Designing a nanobody against the peptidase C39 domain of LktB

The target is the peptidase C39 domain of the leukotoxin translocation ATP-binding protein LktB from Mannheimia haemolytica: MEANHQRNDLGLVALTMLAQYHNISLNPEEIKHKFDLDGKGLSLTSWLLAAKSLALKAKHIKKEISRLHLVNLPALVWQDNGKHFLLVKVDTDNNRYLTYNLEQDAPQILSQDEFEACYQGQLILV

The starting binder is a nanobody: QVQLVESGGGMVQPGGSLRLSCAASGFTFSKSDMSWVRRAPGKGPEWVSTIEVFRGITYYADSVKGRFTISRDNAKNTLYLQMNSLKPEDTALYYCARVKSGSIFGSNYDYWGQGTQVTVSS

A model of the two together, with the target as the first chain:
């Protein structure tokens, strides 16, 4: 991985992590060159095209919080403001969410209230 | 058939070290989140540490942070717990456990070993 790949393009960071989870290597600079058309990070459409180019089966969906326990995880929580994060587990017994903060490069456990405060309803399933 | 077999326990003085091993078979070890759980005399199970498949992230109970290190070797289907700076409070039967799918560490486990005894006494 390049030492200074775009820390402010959390979509590219997420794609790299999800690809690695599925045993697919990528060159982040190559992906950025091909798919970051305006230099402002990957759009949703460009993210999906980049994933397809890597043979990752990615699907953008809208999903209510109450149904997140039904989806395949880890998944990318897509945020309109670009502050994406990963959802790794939904612990329905304790109403907790294991997420991965892409900016801090660290896991976080969010309470129900904390997750509701940030979740906008969009996921990319891989 | 899922099997988890712990080893490496023993008697040690305070400040000493031990390394526990857990041999796993009967499931895809590399795709399972794994934990160490301990049971002290007269107490219920206490979560110690978890290692996740996702990025190999490790978690520790506050009582063991900085002293214990969980690791795994997927080629050998083996889970490890390196225990340093042992205290009498660490005396317990230590179990290797497979985390139930969807559970966050410390919640639910679907398989356990028989345990290995660690005794720390002055």
């Amino acid at each position: 991985m390049e030492a200074n790949h775009q820390r402010n393009d959390l979509g590219l960071v997420a794609l790299t992590m999800l690809a690695q989870y599925h045993n697919i290597s990528l060159n982040p600079e190559e992906i950025k060159h091909k798919f970051d058309l305006d230099g402002k990070g990957l759009s949703l459409t460009s993210w999906l095209l980049a994933a397809k180019s890597l043979a990752l089966k990615a699907k953008h969906i809208k999903k209510e919080i109450s149904r997140l326990h039904l989806v395949n995880l880890p998944a990318l929580v897509w945020q309109d403001n670009g502050k994406h994060f990963l959802l790794v587990k939904v612990d329905t017994d304790n109403n907790r969410y294991l997420t991965y903060n892409l900016e801090q490069d660290a896991p976080q456990i969010l309470s129900q209230d904390e997750f509701e405060a940030c979740y906008q309803g969009q996921l990319i399933l891989v | 058939q899922v099997q988890l077999v712990e080893s490496g326990g023993g008697m040690v003085q305070p400040g000493g070290s031990l390394r526990l091993s857990c041999a796993a078979s009967g499931f895809t070890f590399s795709k399972s989140d794994m934990s160490w759980v301990r049971r002290a005399p007269g107490k219920g199970p206490e979560w110690v540490s978890t290692i996740e498949v996702f990025r190999g992230i490790t978690y520790y109970a506050d009582s063991v942070k900085g002293r214990f290190t969980i690791s795994r070797d997927n080629a050998k289907n083996t889970l490890y717990l390196q225990m340093n700076s042992l205290k009498p409070e660490d005396t317990a039967l230590y179990y290797c456990a497979r985390v139930k799918s969807g559970s966050i560490f410390g919640s639910n486990y679907d398989y356990w070993g028989q345990g290995t005894q660690v005794t720390v006494s002055s």

The site spans target strands bearing hydrophobic V88, L98, Y100, P107 and I109 among charged K89, D91, R96 and D105, together with helical M17 and Y21. The binder's CDR2 lays F54, R55, I57 and Y59 across this surface, CDR3 adds I104 and F105, and D33 in CDR1 pairs with target K89. Numbering is sequential along each chain and follows no antibody scheme. All structures here are modelled, so every effect on binding is a prediction, not a measurement.

What does R55M in CDR2 do? The design is predicted to bind about as well as the start, which remains the running best. Methionine keeps the contact with target M17 and reaches Q20, but gives up Y100 and the salt bridge to D105. That charge pair therefore seems dispensable.

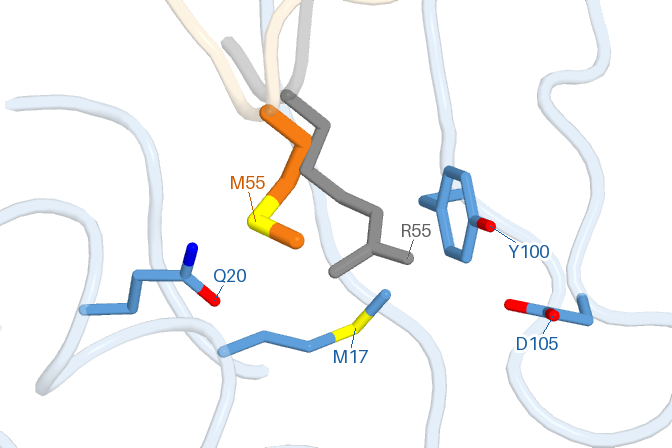
R55M is shown with the old side chain in gray, the new one in orange, and target M17, Q20, Y100 and D105 in blue. Dashes in these pictures mark polar contacts in a single prediction; the discussion ignores those that don't recur across predictions.

How does I57Y in CDR2 fare? The modelled interface deteriorates. Tyrosine still rests against target Y100 and P107, and adds hydrogen bonds to Y100 and the D105 backbone. However, binder Y59 loses its contact with target P107, so the larger ring may crowd its neighbor.

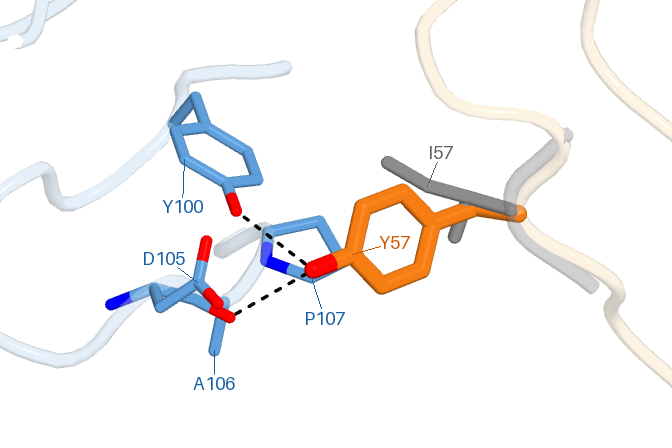
I57Y is shown with target Y100, D105 and P107.

What follows from R55I? This substitution is computed to be unfavorable. Isoleucine retains target M17 and Y100 but cannot pair with D105. Binder F54 trades target Y100 for M17, while binder E52 and Y59 gain target L98. Since methionine drops the same salt bridge without penalty, isoleucine's branched shape is the likelier problem.

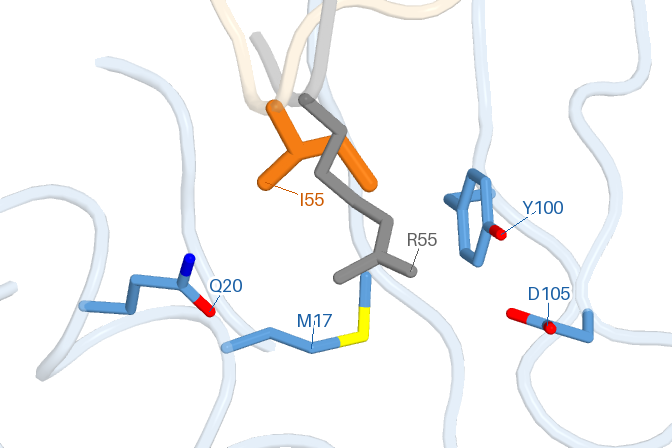
R55I is shown with target M17, Q20, Y100 and D105.

What happens with S101P and I104L in CDR3? The design is predicted to bind worse. Position 101 has no lasting target contact before or after. Leucine keeps target K89, D91, R96 and L98 but misses I109. Binder Y59 also leaves target P107, while binder E52 gains target K89. Proline may constrain the loop, but the two effects cannot be separated.

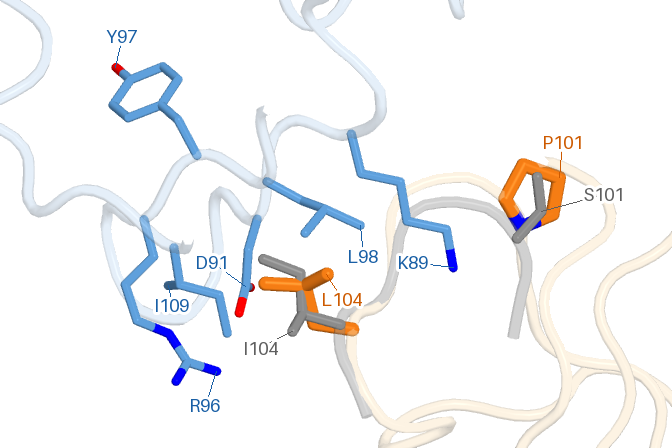
S101P and I104L are shown with target K89, D91, R96, L98 and I109.

And R55Y in CDR2 with G102Y in CDR3? Predicted binding is about level, so the start is kept. The nanobody adopts another pose, with Y55 against target M17, Y21 and P74, away from Y100 and D105. Binder Y102 meets target L70, whereas glycine only grazed target residues 89 to 91.

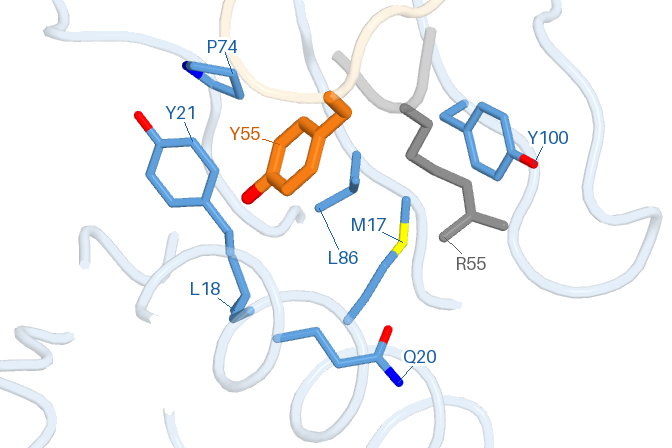
R55Y is shown with target M17, Y21, P74 and Y100.

How does V53A in CDR2 combine with I104L and N108S in CDR3? The modelled interface deteriorates sharply. In the start, V53 brushes target Y21, I104 lies among the target strands, and N108 hydrogen-bonds to target D93. The new design cannot be placed reliably, so contacts cannot identify the cause.

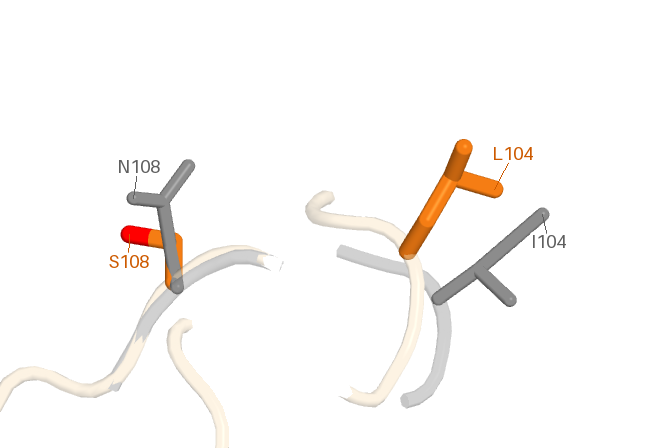
I104L and N108S are shown with the old binder laid onto the new pose and no target residue near enough to draw.

What about V53A and I104L with F105L in CDR3? This design is predicted to bind far worse. It shortens position 53 and alters both residues that touch target I109. Its position on the target is uncertain, and no single substitution can be blamed.

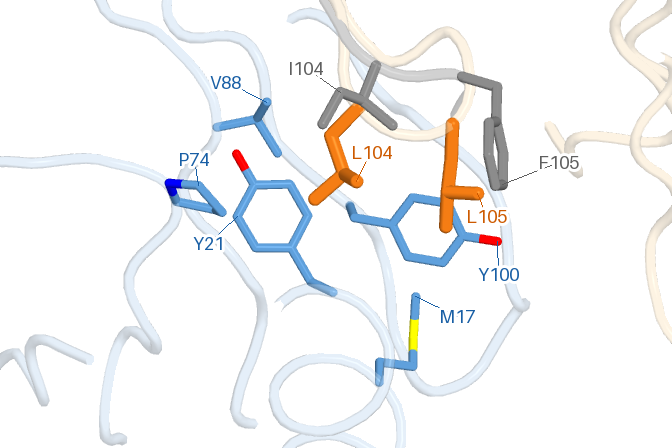
I104L and F105L are shown with the old binder laid onto the new pose, alongside target M17, Y21, P74, V88 and Y100.

What comes of F54I and R55H in CDR2 with N108Y in CDR3? The set is computed to be strongly unfavorable, and no dependable pose emerges. The original F54 ring sits among target Y21, P74, L86, V88 and Y100, a hydrophobic patch that isoleucine may fill poorly. The binder's partners for target D105 and D93 change too, so this remains an inference.

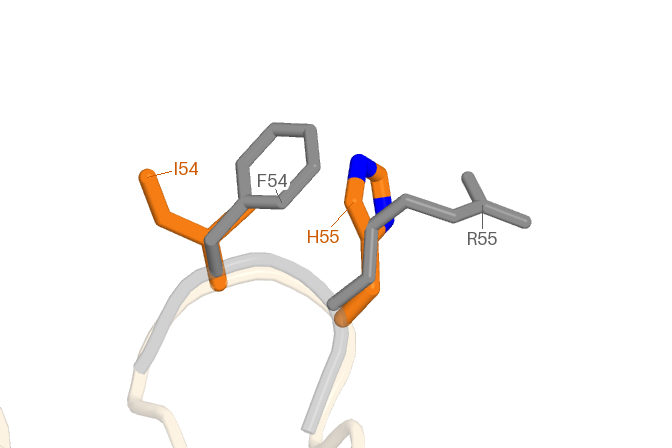
F54I and R55H are shown with the old binder laid onto the new pose and no target residue within drawing range.

What does V53Y do alone? Predicted binding is far worse, with no trustworthy placement of the nanobody. Valine only skims target Y21, but it adjoins binder F54. A bulky ring may not fit here without disturbing CDR2.

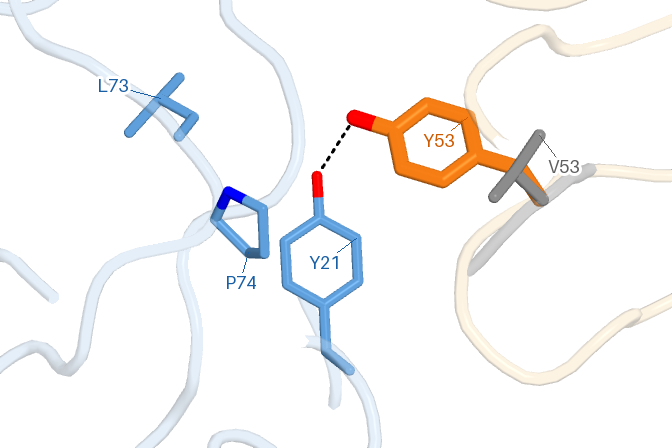
V53Y is shown with target Y21, L73 and P74.

How do F54V and Y59N in CDR2 fare with S103Q in CDR3? The modelled interface deteriorates severely, leaving the pose unresolved. The design removes rings from the patch around target V88 and from target P107, and replaces a serine involved in a backbone hydrogen bond with target K89. Lost aromatic packing is a plausible cause, though it is not isolated.

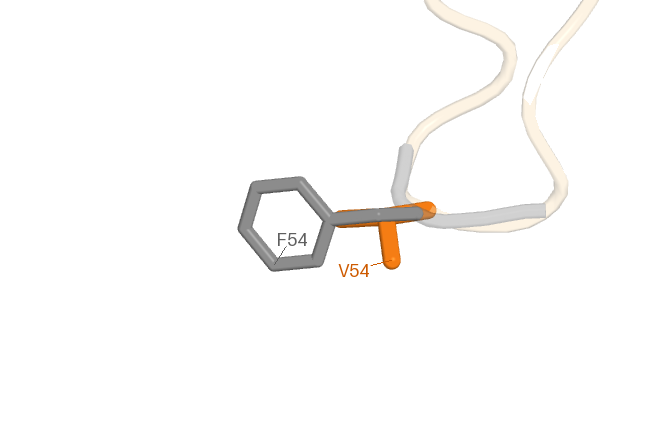
F54V is shown with the old binder laid onto the new pose and no target residue close enough to draw.

What is the effect of V53A and R55G in CDR2 with V99E in CDR3? Together they are computed to be unfavorable. Alanine still grazes target Y21, and E99 turns a faint contact with target K89 into a salt bridge. Glycine, however, loses all of arginine's contacts. Binder K31 gains target Y21, and binder F54 again swaps target Y100 for M17. The losses in CDR2 may outweigh the new charge pair.

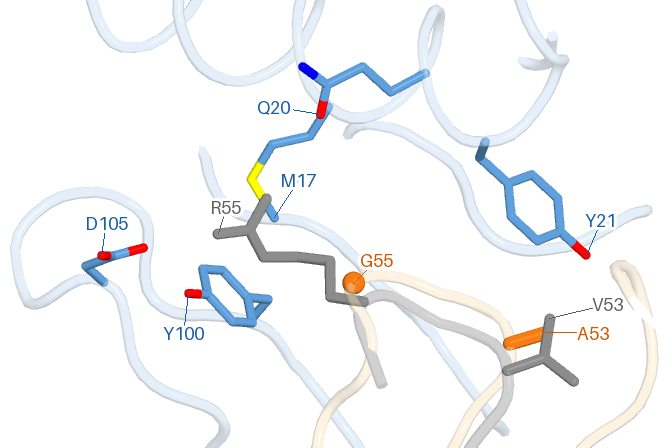
R55G and V53A are shown with target M17, Y21, Y100 and D105.

How does D33E in CDR1 compare? It is computed to be roughly neutral, and the start remains the running best. The longer acid preserves the salt bridge to target K89 and also lies against that lysine. Binder K100 gains a salt bridge to target D93, while binder I104 exchanges contact with target K89 for a backbone hydrogen bond to D91. Either acid appears to serve.

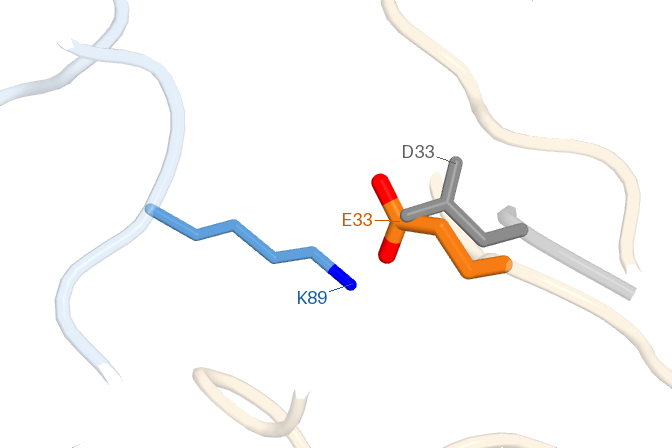
D33E is shown with target K89.

What happens when E52I in CDR2 joins V99E and I104L in CDR3? The design is predicted to bind far better and becomes the running best. I52 lightly touches target V88 as well as K89 and L98, E99 pairs with target K89, and L104 keeps target K89, D91 and L98 while losing R96 and I109. Binder F54 gains target M17, binder Y59 moves from target P107 to I109, and binder G102 forms a backbone hydrogen bond to target T92. V99E and I104L have both appeared in poorer designs, which hints that removing a charge beside hydrophobic target residues matters, but E52I is not tested alone.

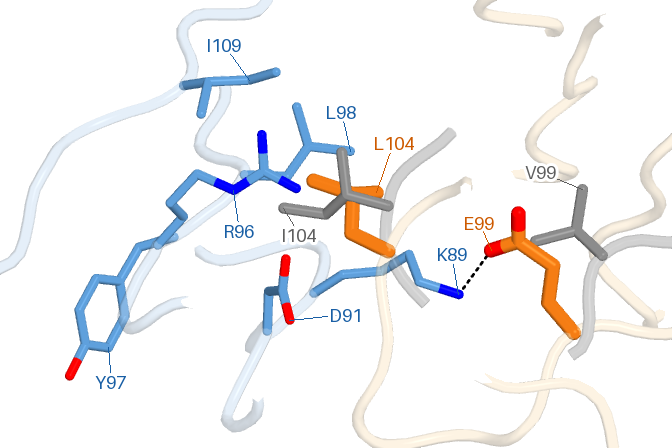
I104L and V99E are shown with target K89, D91, R96, L98 and I109.

On this background, what do K100G and Y109L in CDR3 do? The modelled interface improves, and both are carried forward. Neither original residue holds a steady target contact; afterward G100 just brushes target K89 and L109 stays clear. Binder D33 gains packing against target K89 as binder E99 loses its salt bridge, and binder S107 leaves target D93 to hydrogen-bond with D91. The benefit may be indirect, through loop shape.

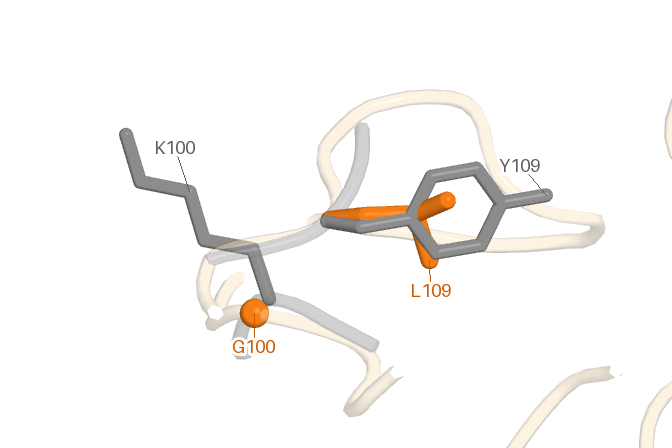
K100G and Y109L are shown with no target residue near enough to draw.

How does R55L in CDR2 fare with L104N in CDR3? The pair is computed to be unfavorable. L55 keeps only target M17, losing Y100 and D105. N104 abandons packing with target K89, D91 and L98 for hydrogen bonds to V90 and T92. The pose shifts, and binder F54 loses target V88 and Y100. The new polar bonds, and some new packing by binder W47 and I52, apparently fail to compensate.

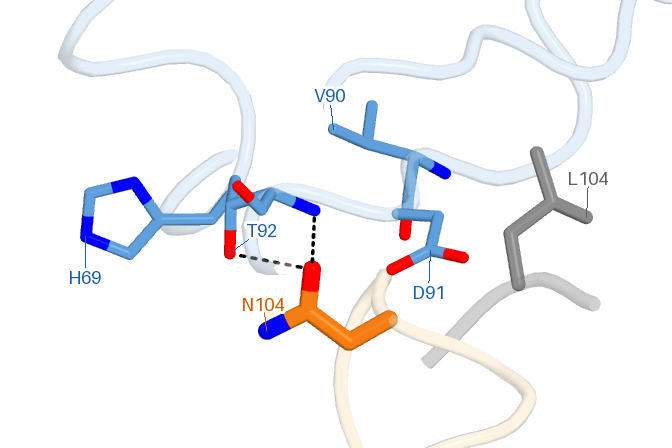
L104N is shown with the old binder laid onto the new pose, alongside target H69, V90, D91 and T92.

What about D33W in CDR1 with I52D in CDR2? The design is predicted to bind worse. Tryptophan covers target V88, K89 and L98 but forfeits the salt bridge to K89, while D52 loses isoleucine's contact with target L98. Binder R55 and L104 also lose packing with target Y100 and K89, respectively. An acid at 52 does not appear to replace the one at 33.

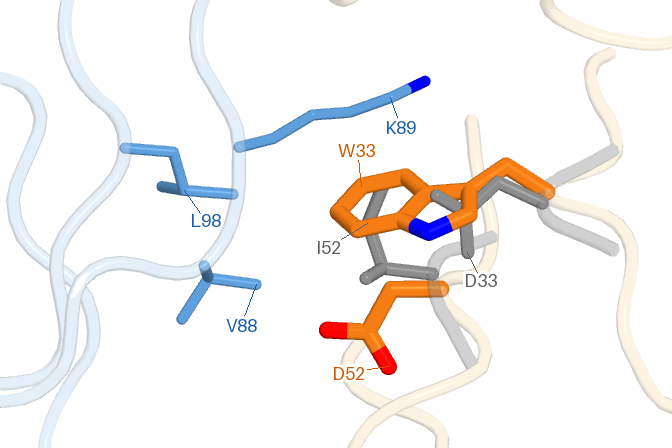
D33W and I52D are shown with target V88, K89 and L98.

What does F105L do by itself? It is computed to be favorable and joins the running best. Leucine only grazes target R96 and I109, where phenylalanine rested firmly. Neighboring binder L104 now reaches both and adds a backbone hydrogen bond to R96, although in this model binder I52 and G102 lose their links to target L98 and T92. The smaller side chain may let its neighbor settle in. Its earlier appearance in a far poorer design shows how little a combination says about each member.

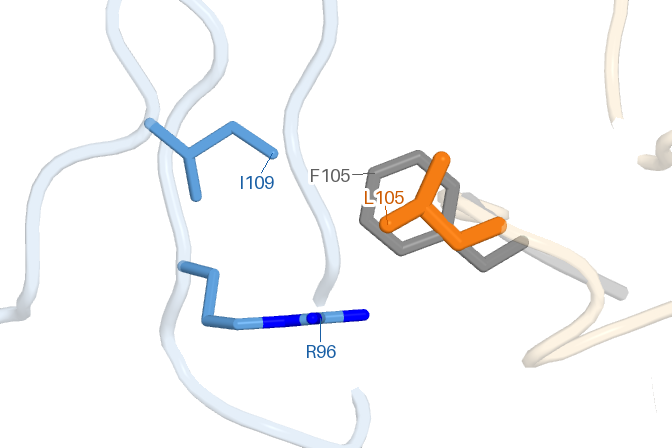
F105L is shown with target R96 and I109.

What results from I52E in CDR2 with L105G and L109Y in CDR3? The modelled interface deteriorates greatly. The restored E52 touches target K89 and L98, and both it and binder E99 form salt bridges to that lysine. Yet G105 makes no steady contact, binder L104 loses target I109 and its hydrogen bond to R96, and binder F54 loses target M17. Binder position 109 remains out of contact. Extra salt bridges do not rescue this combination.

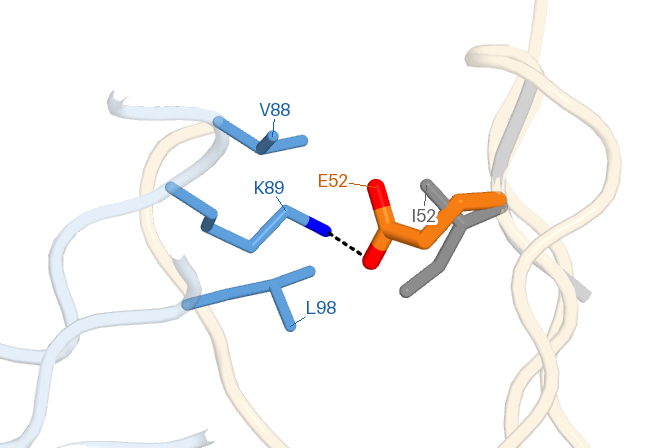
I52E is shown with target V88, K89 and L98.

How does L104F in CDR3 compare? Predicted binding is essentially unchanged, so leucine stays. The ring covers target K89, D91, R96, L98 and I109 and adds V90, but the backbone hydrogen bond to R96 disappears. Binder S107 also loses target D91, and binder F54 loses target M17. Gains and losses seem to cancel.

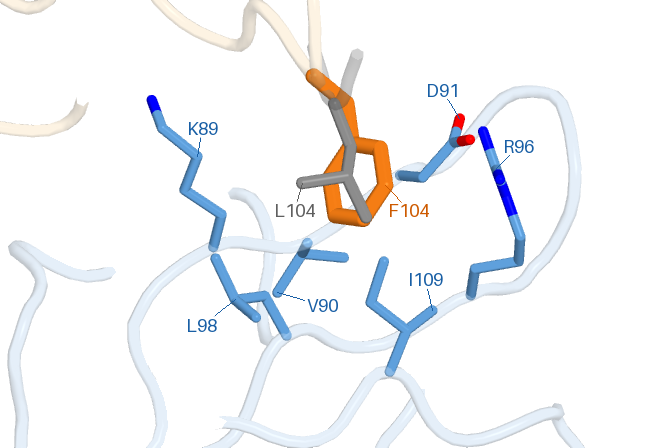
L104F is shown with target K89, V90, D91, R96, L98 and I109.

The best design overall carries E52I, V99E, K100G, I104L, F105L and Y109L. It has a confidently modelled interface and is predicted to bind far better than the start: QVQLVESGGGMVQPGGSLRLSCAASGFTFSKSDMSWVRRAPGKGPEWVSTIIVFRGITYYADSVKGRFTISRDNAKNTLYLQMNSLKPEDTALYYCAREGSGSLLGSNLDYWGQGTQVTVSS

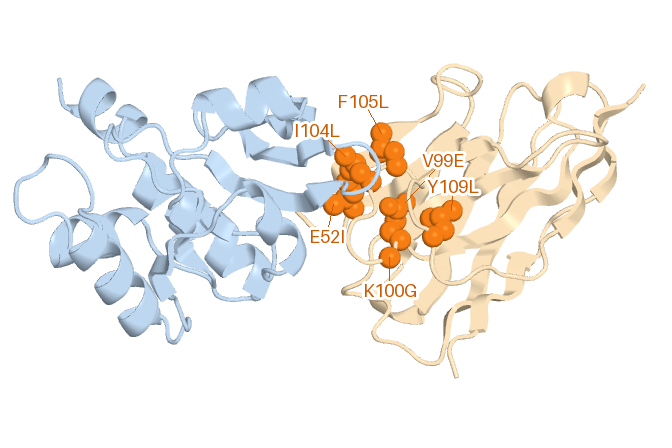
The final complex is shown with the target in pale blue, the binder in pale orange, and side chains that differ from the start as orange spheres.

For this target, the predictions favor two hydrophobic anchors and a well-placed acid. Binder F54 supplies an aromatic ring to the patch formed by target M17, Y21, P74, L86, V88 and Y100. Binder L104 lies across target K89, D91, R96, L98 and I109, where phenylalanine does about as well, and it appears to benefit from leucine in place of phenylalanine at 105. An acid at binder position 33 pairs with target K89.

Around these, the favored binder has nonpolar I52, compact V53 and I57, and Y59 against target L98 and I109. Position 55 suits a long, flexible side chain such as arginine or methionine. In CDR3, binder G102, S103 and S107 hydrogen-bond to target T92, K89 and D91 in the final model, while binder G100 and L109 help as a pair with little direct contact.

The predictions argue against tyrosine at binder positions 53 or 57 and isoleucine at 55. Less certainly, because the evidence comes from combinations, they also disfavor shrinking F54, putting an acid at 52, making 104 polar, or reducing 55 or 105 to glycine. Added salt bridges and hydrogen bonds tend to bring no predicted gain when the anchors lose packing in return.